# Designing a minibinder against an NADH:ubiquinone oxidoreductase intermediate-associated protein 30 domain-containing protein

The target is the NADH:ubiquinone oxidoreductase intermediate-associated protein 30 domain-containing protein from Dothideomycetes incertae sedis.

Target sequence: MVHFSTLALTTLLAATSLAAPTGTTGQPPNCQPRGPLRTITASYDRLPYNEDAPIPIGTLKGLKYDNFYLDRDDGFIKPSSGKQVAHSYDGSQRRLISVAKPGDAFDLKSLSLACVQGYPQNDCSVRIKGLAADGVTWMAKGVTFPKLNNTKPRFEMMKVEFDRNWKNLKSIEFEYAKIDGTGDYTGLEIDDLVYAKRDCN

Starting binder: MLEERKERFRSLLEEFESEFKELEGAIAVGDSAGIRRSYRELKKLMRELLREFLKLSEDPDAAAEFGGQIIHANFELKRVRFR

Modelled complex:
């Protein structure tokens, strides 16, 4: 005898539960974002720089940075603002920026980035993934950072803008920053991370 | 003179490479004071290399000859901060 009704109920319950808890229905979830959206620019310029040791960004303006350290203009890649950037040196480790408080969310607007690589140079492919606050909806954006011109060692960061789909995120991840052709990981600098955030209470 | 500037750049790069080996040696034995000292010296040498390269880069052939070297040296210096 087959347990047809049990399997069918399980399948139906899984299907019907896909429509559940999305948005502003006034549910008593773990946390609902409240308060006005605040537009924030993280420029990293006011963070204390240590000449002798890398300092993790840590938590800044409501976001937690994993595998990002404060770095200063070295005369090669010009920060998009000021003199300091967030730099992720080790591409083999996860490059993650996430809400500092569980339940918070943010809308990503733009950032500036550059790949940091040795010589010889090639174009660098960067893939940025966003994860929505629901923990299951994700999106991705690929960009190419052009190789540096070795006859002019002063370069501009690339501004990346994000469309309206990059909202209500709990995290972004730089899945990779890789040299085209070889696939070797690069260092990654970011500056002027622009986002809108509302806190969860 | 251009050739004199090229030789100065090569000499600075040799000093940088020698100091980088000193840094790697200090890391290998856990000599914290040696690590800090060598890293500071490497940063000074990088600033000097950049100054000399900017002068050299007024000549396109010199820029092509040395540009990759200073880009690579800077990359190595930035990477070593994790050690």
């Amino acid at each position: 005898m087959v347990h047809f009704s049990t399997l069918a109920l399980t399948t139906l319950l899984a299907a019907t539960s896909l429509a559940a808890p999305t948005g502003t229905t006034g549910q008593p979830p773990n946390c609902q974002p409240r308060g006005p959206l605040r537009t924030i620019t993280a420029s990293y310029d006011r963070l204390p720089y240590n000449e002798d040791a890398p300092i993790p960004i840590g938590t800044l303006k409501g976001l937690k940075y994993d595998n990002f350290y404060l770095d200063r203009d070295d005369g090669f890649i010009k920060p998009s603002s000021g003199k300091q950037v967030a730099h992720s040196y080790d591409g083999s480790q996860r490059r993650l920026i996430s809400v500092a408080k569980p339940g918070d969310a943010f809308d990503l607007k733009s950032l500036s980035l550059a790949c940091v690589q040795g010589y010889p140079q090639n174009d660098c492919s960067v893939r940025i993934k966003g994860l929505a606050a629901d923990g299951v909806t994700w999106m991705a954006k690929g960009v190419t950072f052009p190789k540096l011109n070795n006859t002019k060692p002063r370069f501009e960061m690339m501004k990346v803008e994000f469309d309206r789909n990059w909202k209500n995120l709990k995290s972004i991840e730089f899945e990779y920053a890789k040299i085209d052709g070889t696939g070797d990981y690069t260092g990654l600098e970011i500056d002027d991370l622009v986002y809108a955030k509302r806190d969860c209470n | 003179m251009l050739e004199e500037r090229k030789e100065r750049f090569r000499s600075l790069l040799e000093e940088f490479e020698s100091e980088f080996k000193e840094l790697e040696g200090a890391i290998a034995v856990g000599d914290s004071a040696g690590i800090r000292r060598s890293y500071r010296e490497l940063k000074k040498l990088m600033r000097e290399l950049l100054r000399e390269f900017l002068k050299l880069s007024e000549d396109p052939d010199a820029a092509a000859e040395f540009g990759g070297q200073i880009i690579h040296a800077n990359f190595e210096l930035k990477r070593v901060r994790f050690r």

Every structure and binding effect described here is predicted by computation, not measured.

## Candidate 1: R40Q+N74S+R81A

Binder Arg40, on helix 2, forms a salt bridge with target Asp52, while Asn74, on helix 3, hydrogen-bonds to target Asp74 and rests against Phe76. Arg81, in the C-terminal tail, engages target Tyr49, Asp71 and the backbone of Asn50 and Ala53.

The candidate scores far below the parent sequence (the best design so far, here the starting binder). No reliable complex emerges, plausibly because positive charge is withdrawn from an acidic surface.

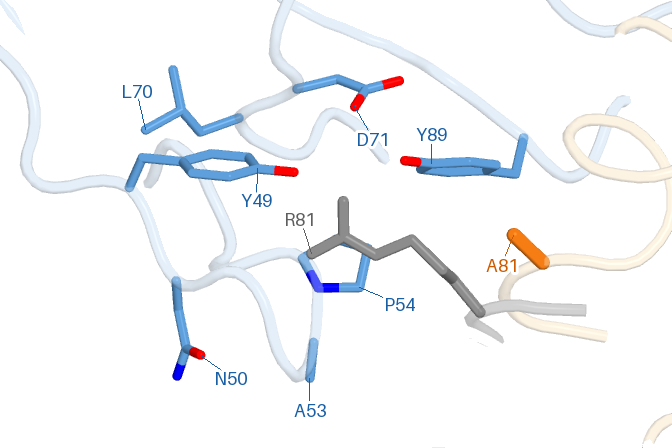
R81A near target Tyr49, Asn50, Ala53 and Asp71, with the old side chain gray, the new one orange and target residues blue. Here and below, any dashes link polar atoms that lie close in one sampled model; some don't hold up in repeat predictions, and the text doesn't count them.

## Candidate 2: M46A+F53A+F82Q

On helix 2, Met46 contacts target Phe76 and Phe53 contacts target Pro153. The tail's Phe82 lies against target Tyr69 and Tyr89.

These substitutions are predicted to destabilize the complex severely, leaving its geometry uncertain. All remove nonpolar surface that covers target rings, though their shares of the damage cannot be separated.

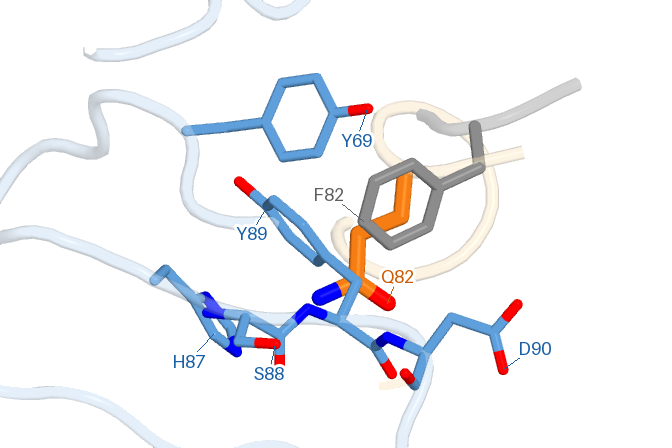
F82Q overlaid on the parent's pose, near target Tyr69 and Tyr89.

## Candidate 3: F75M

Phe75, on helix 3, lies along target Val116, Gln117 and Gly118.

Methionine is predicted to diminish binding. It keeps Val116 and Gln117 but misses Gly118, and binder His72 and Ala63 lose their contacts with target Tyr119 and Thr151, respectively. A flat ring probably covers this loop better than a flexible chain.

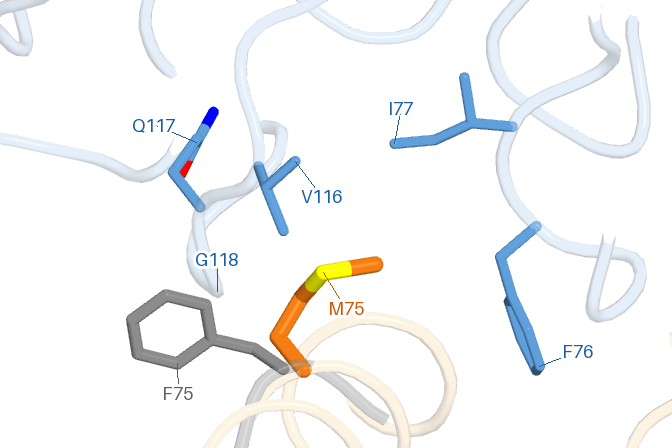
F75M beside target Val116, Gln117 and Gly118.

## Candidate 4: R47K+F75K+K78L

Arg47, on helix 2, has no lasting contact, and Phe75 covers the target's Val116 loop. Lys78, on helix 3, pairs with target Asp71, Asp74 and Glu189 and leans on His87.

This combination underperforms badly in silico and yields no dependable pose. It likely mismatches both sites, putting charge where a ring fits and hydrocarbon among carboxylates.

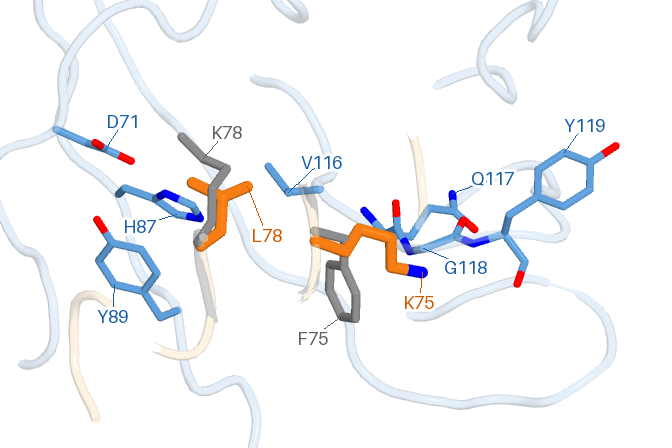
K78L and F75K overlaid on the parent's pose, near target Asp71, His87 and Val116.

## Candidate 5: I70S+I71L+K78Y

Helix 3 residues Ile70 and Ile71 both touch target Phe76, and Ile71 also reaches Asn150. Lys78 faces the target's acidic cluster.

The candidate is predicted to bind much more weakly, and its placement is unresolved. Serine offers Phe76 little surface and tyrosine cannot form salt bridges, so either could be responsible.

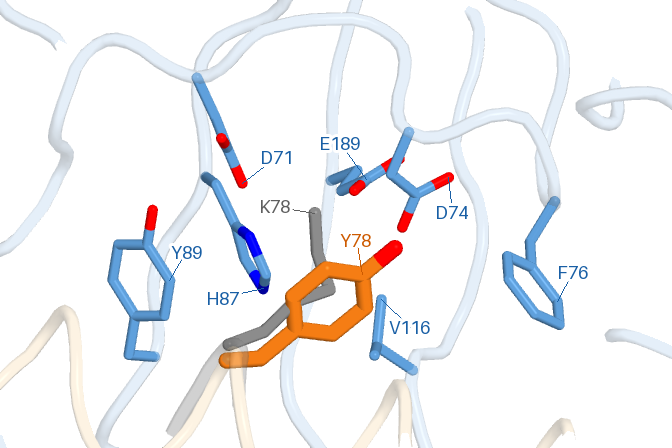
K78Y overlaid on the parent's pose, among target Asp71, Asp74, His87 and Glu189.

## Candidate 6: Y39Q+G67E+R81M

Tyr39, on helix 2, grazes target Glu51, and Gly67, on helix 3, grazes Asn150. Arg81 holds its polar network around target Tyr49 and Asp71.

The result scores below the parent sequence. Gln39 makes no stable contact, Glu67 only brushes target Leu148 and Lys152, and Met81 skims Glu51, Asp52 and Pro54. Losing the arginine's network is a likely cost, and binder Lys43's salt bridge to Glu51 also goes.

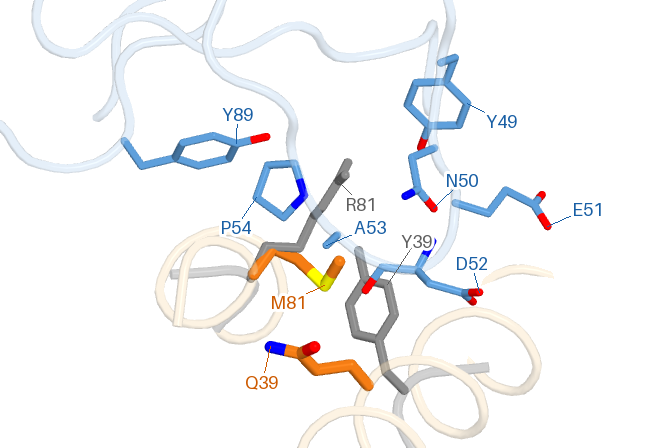
R81M and Y39Q near target Tyr49, Glu51, Asp52 and Pro54.

## Candidate 7: G68P

Gly68, on helix 3, makes only glancing contact with target Tyr119 and Asn150.

Proline is predicted to boost binding greatly, and this becomes the parent sequence. Pro68 sits against Tyr119 and the binder repositions, so that its Tyr39 meets target Ala53 and Pro54 and hydrogen-bonds to Tyr89. Binder Arg81 now pairs with Asp90, while Ile71 leaves Phe76. Proline often disrupts helices, but here its ring suits an aromatic partner, and its rigidity may favor the new orientation.

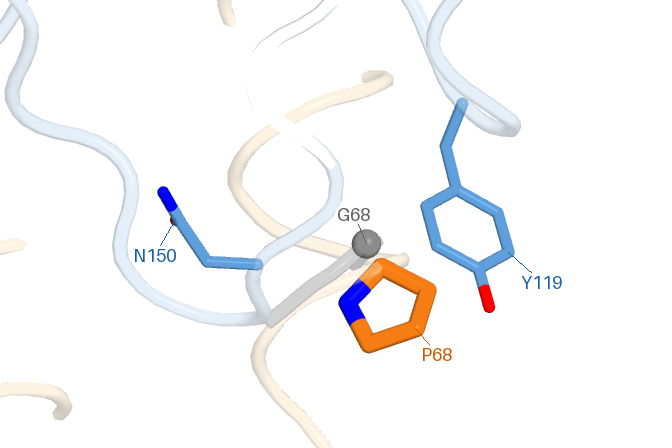
G68P beside target Tyr119 and Asn150.

## Candidate 8: N74V

In the new parent sequence, binder Asn74 rests on target Phe76.

Valine underperforms sharply in silico, with no trustworthy pose. The Phe76 contact alone does not explain this. A branched, nonpolar side chain may suit neither the helix nor the nearby target Asp74.

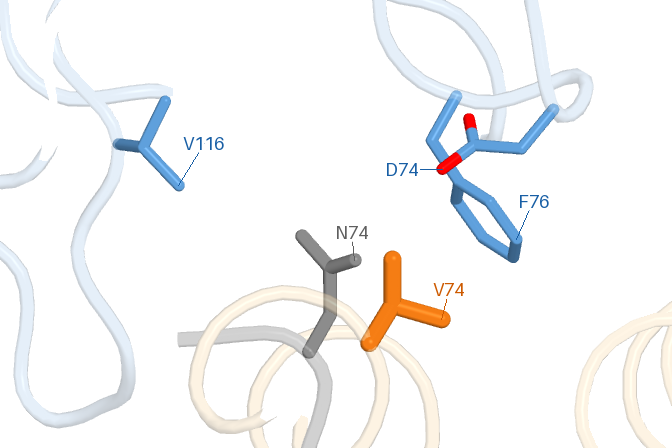
N74V near target Asp74, Phe76 and Val116.

## Candidate 9: Y39L+R40Q+L77I

Binder Tyr39 spans target Glu51, Ala53 and Pro54 and bonds to Tyr89. Arg40 pairs with target Asp52, and Leu77, on helix 3, brushes Tyr89.

A large drop in binding is predicted. Leu39 and Ile77 find no lasting partners, Gln40 hardly reaches Asp52, and the binder shifts, breaking its Lys43 and Arg47 salt bridges to Asp71 and Glu51, respectively. Despite some new contacts, helix 2 seems to lose its anchorage.

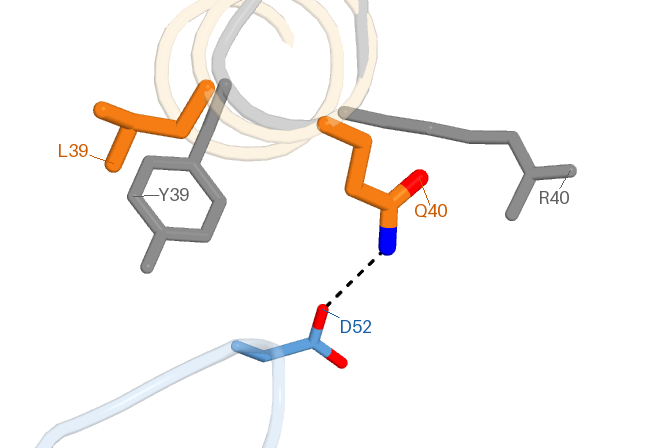
Y39L and R40Q near target Asp52, with the old binder overlaid on the new pose.

## Candidate 10: L77W

Binder Leu77 lies at the edge of the interface, just touching target Tyr89.

Tryptophan scores far below the parent sequence. It merely grazes target Asp74, while the pose moves and binder Tyr39 loses Ala53, Pro54 and Tyr89. The bulky ring apparently displaces better contacts than it supplies.

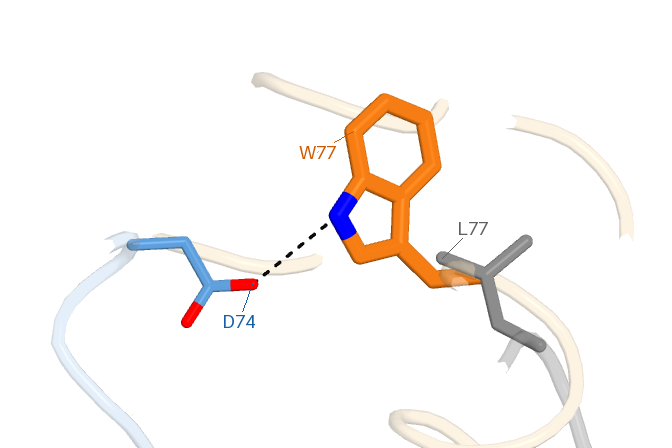
L77W near target Asp74.

## Candidate 11: Y39F+F53M+K78A

Binder Tyr39 hydrogen-bonds to target Tyr89, Phe53 covers Pro153, and Lys78 contacts the acidic cluster, His87 and Val116.

The set is predicted to destabilize the complex strongly, and no convincing pose remains. A hydroxyl, a ring and a charge vanish together, so the cause is ambiguous.

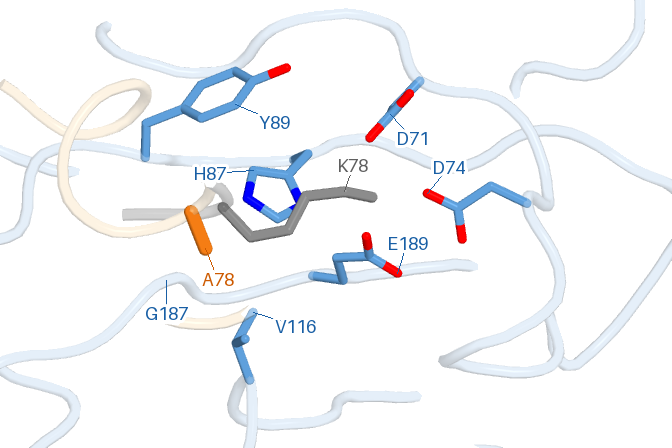
K78A overlaid on the parent's pose, near target Asp71, Asp74, His87 and Glu189.

## Candidate 12: F53I+K78E+R83K

Binder Phe53 meets target Pro153, Lys78 pairs with Asp71, Asp74 and Glu189, and the terminal Arg83 skims Asp90.

This candidate is predicted to bind far more weakly. Ile53 retains Pro153, and Lys83 has no steady partner. Glu78 hydrogen-bonds to His87 and touches Val116, but the salt bridges are gone. Charge repulsion is the likeliest reason the binder moves, pulling its Tyr39 off Ala53, Pro54 and Tyr89.

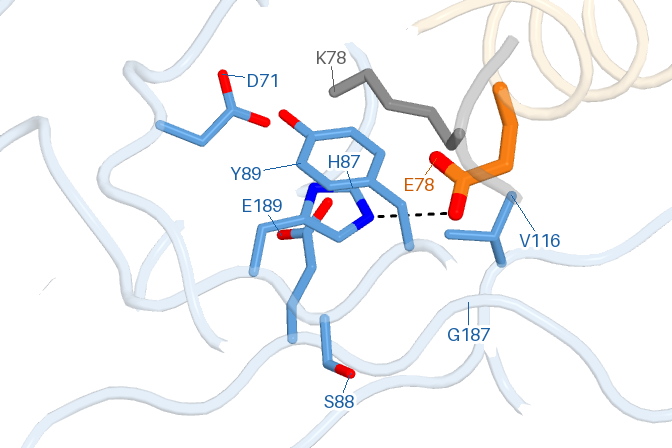
K78E near target Asp71, His87, Val116 and Glu189.

## Candidate 13: A63E+I71T+R81Q

Ala63, early in helix 3, lightly touches target Thr151. Binder Ile71 sits on Gly118 and Tyr119, and Arg81 pairs with Asp90.

The trio underperforms by a wide margin in silico. Glu63 reaches target Lys152, Thr71 moves to Asn150 and Phe155, and Gln81 holds Asp90 without a salt bridge. The shifted binder loses hydrogen bonds from Tyr39 to Tyr89 and from Arg79 to the Tyr185 backbone, which may outweigh the gains.

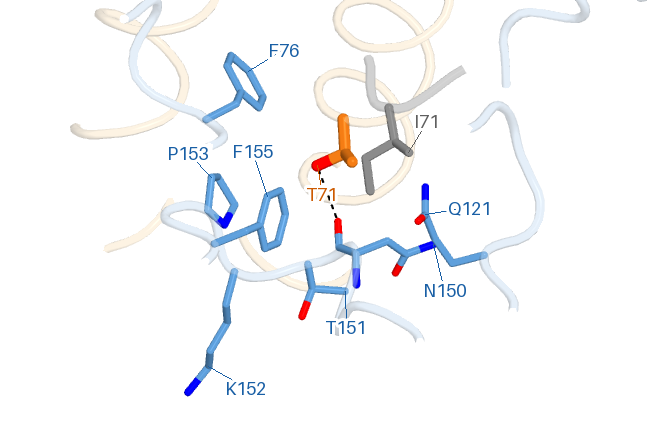
I71T near target Asn150, Thr151 and Phe155.

## Candidate 14: V29A+D59N+I71F

Val29, on helix 1, and Asp59, in the loop before helix 3, have no persistent target contacts. Ile71 lies against target Gly118 and Tyr119.

The substitutions are predicted to diminish binding. Ala29 and Asn59 stay unengaged, while Phe71 finds target Phe76, Pro120, Leu148 and Phe155. That hydrophobic site looks attractive, but reaching it seems to shift the binder, again separating its Tyr39 from Ala53, Pro54 and Tyr89.

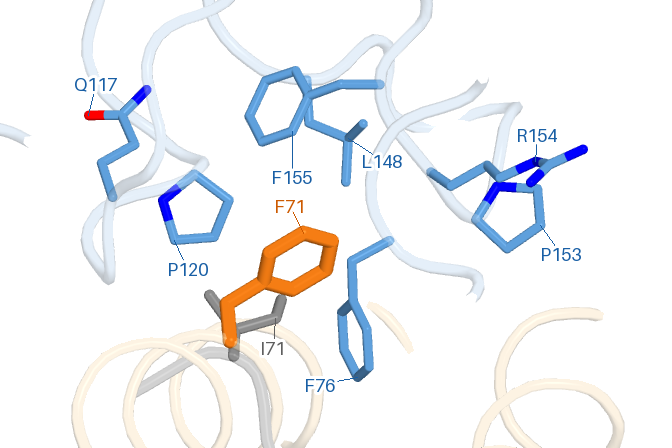
I71F among target Phe76, Pro120, Leu148 and Phe155.

## Candidate 15: R5H+D59N+A63E

Binder Arg5, on helix 1, and Asp59 make no lasting contacts, while Ala63 grazes target Thr151.

This candidate outperforms the parent sequence in silico and replaces it. His5 and Asn59 remain unengaged, but Glu63 hydrogen-bonds to Thr151 and forms a salt bridge with target Lys152. Binder Ile71 gains Thr151, although Lys78 gives up Asp71 and Glu189. Glu63 is the probable contributor, though it is never tested alone. Its presence in candidate 13 suggests that its value depends on the accompanying substitutions.

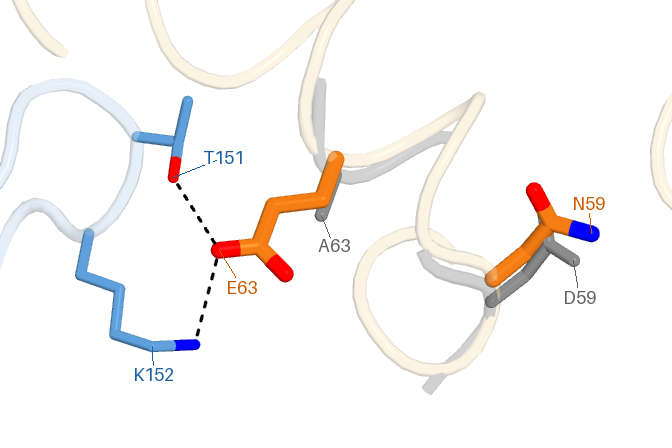
A63E and D59N, with target Thr151 and Lys152.

## Candidate 16: L50D+I70F+F75I

Leu50, on helix 2, covers target Gly75 and Phe76. Binder Ile70 touches Phe76 and Pro153, and Phe75 lines Val116 to Gly118.

The design scores far below the parent sequence and has no well-defined pose. Aspartate probably buries a charge against Phe76, and the other substitutions may spoil the fit.

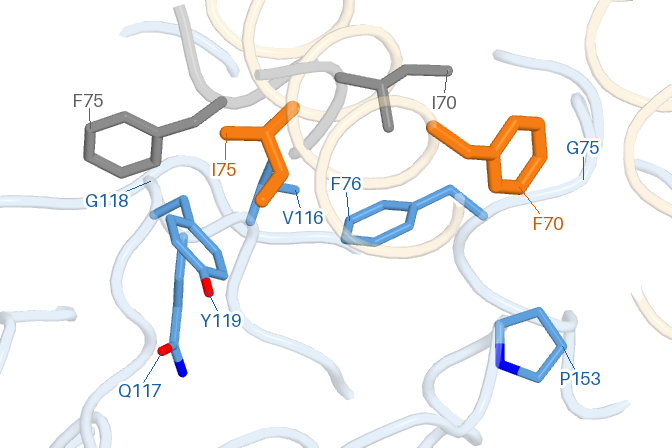
F75I and I70F overlaid on the parent's pose, near target Phe76, Val116, Gly118 and Pro153.

## The final design and what the target favors

Candidate 15 is the best overall, carrying R5H+D59N+A63E+G68P. It scores far above the starting binder, with a confidently predicted interface.

Final sequence: MLEEHKERFRSLLEEFESEFKELEGAIAVGDSAGIRRSYRELKKLMRELLREFLKLSENPDAEAEFGPQIIHANFELKRVRFR

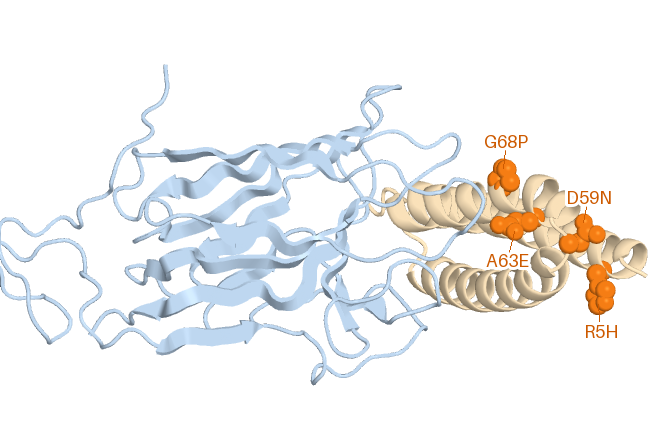
The final complex, with the target pale blue, the binder pale orange and side chains that differ from the start as orange spheres.

The predictions favor nonpolar binder residues over target Phe76 and Pro153, supplied by Met46, Leu50, Phe53, Ile70 and Ile71. Single substitutions give the firmest guidance: proline at binder position 68 against target Tyr119, phenylalanine over methionine at 75, asparagine over valine at 74, and leucine over tryptophan at 77.

Evidence from combined substitutions is less direct. It favors positive binder residues facing target acids (Arg40 with Asp52, Lys78 with Asp74, Arg81 with Asp90), and glutamate at 63 facing target Thr151 and Lys152. Binder Tyr39 appears to anchor the preferred pose at target Pro54 and Tyr89.

The predictions argue against removing or reversing those positive charges, placing polar groups on the hydrophobic patch, and adding bulk that pulls binder Tyr39 out of position.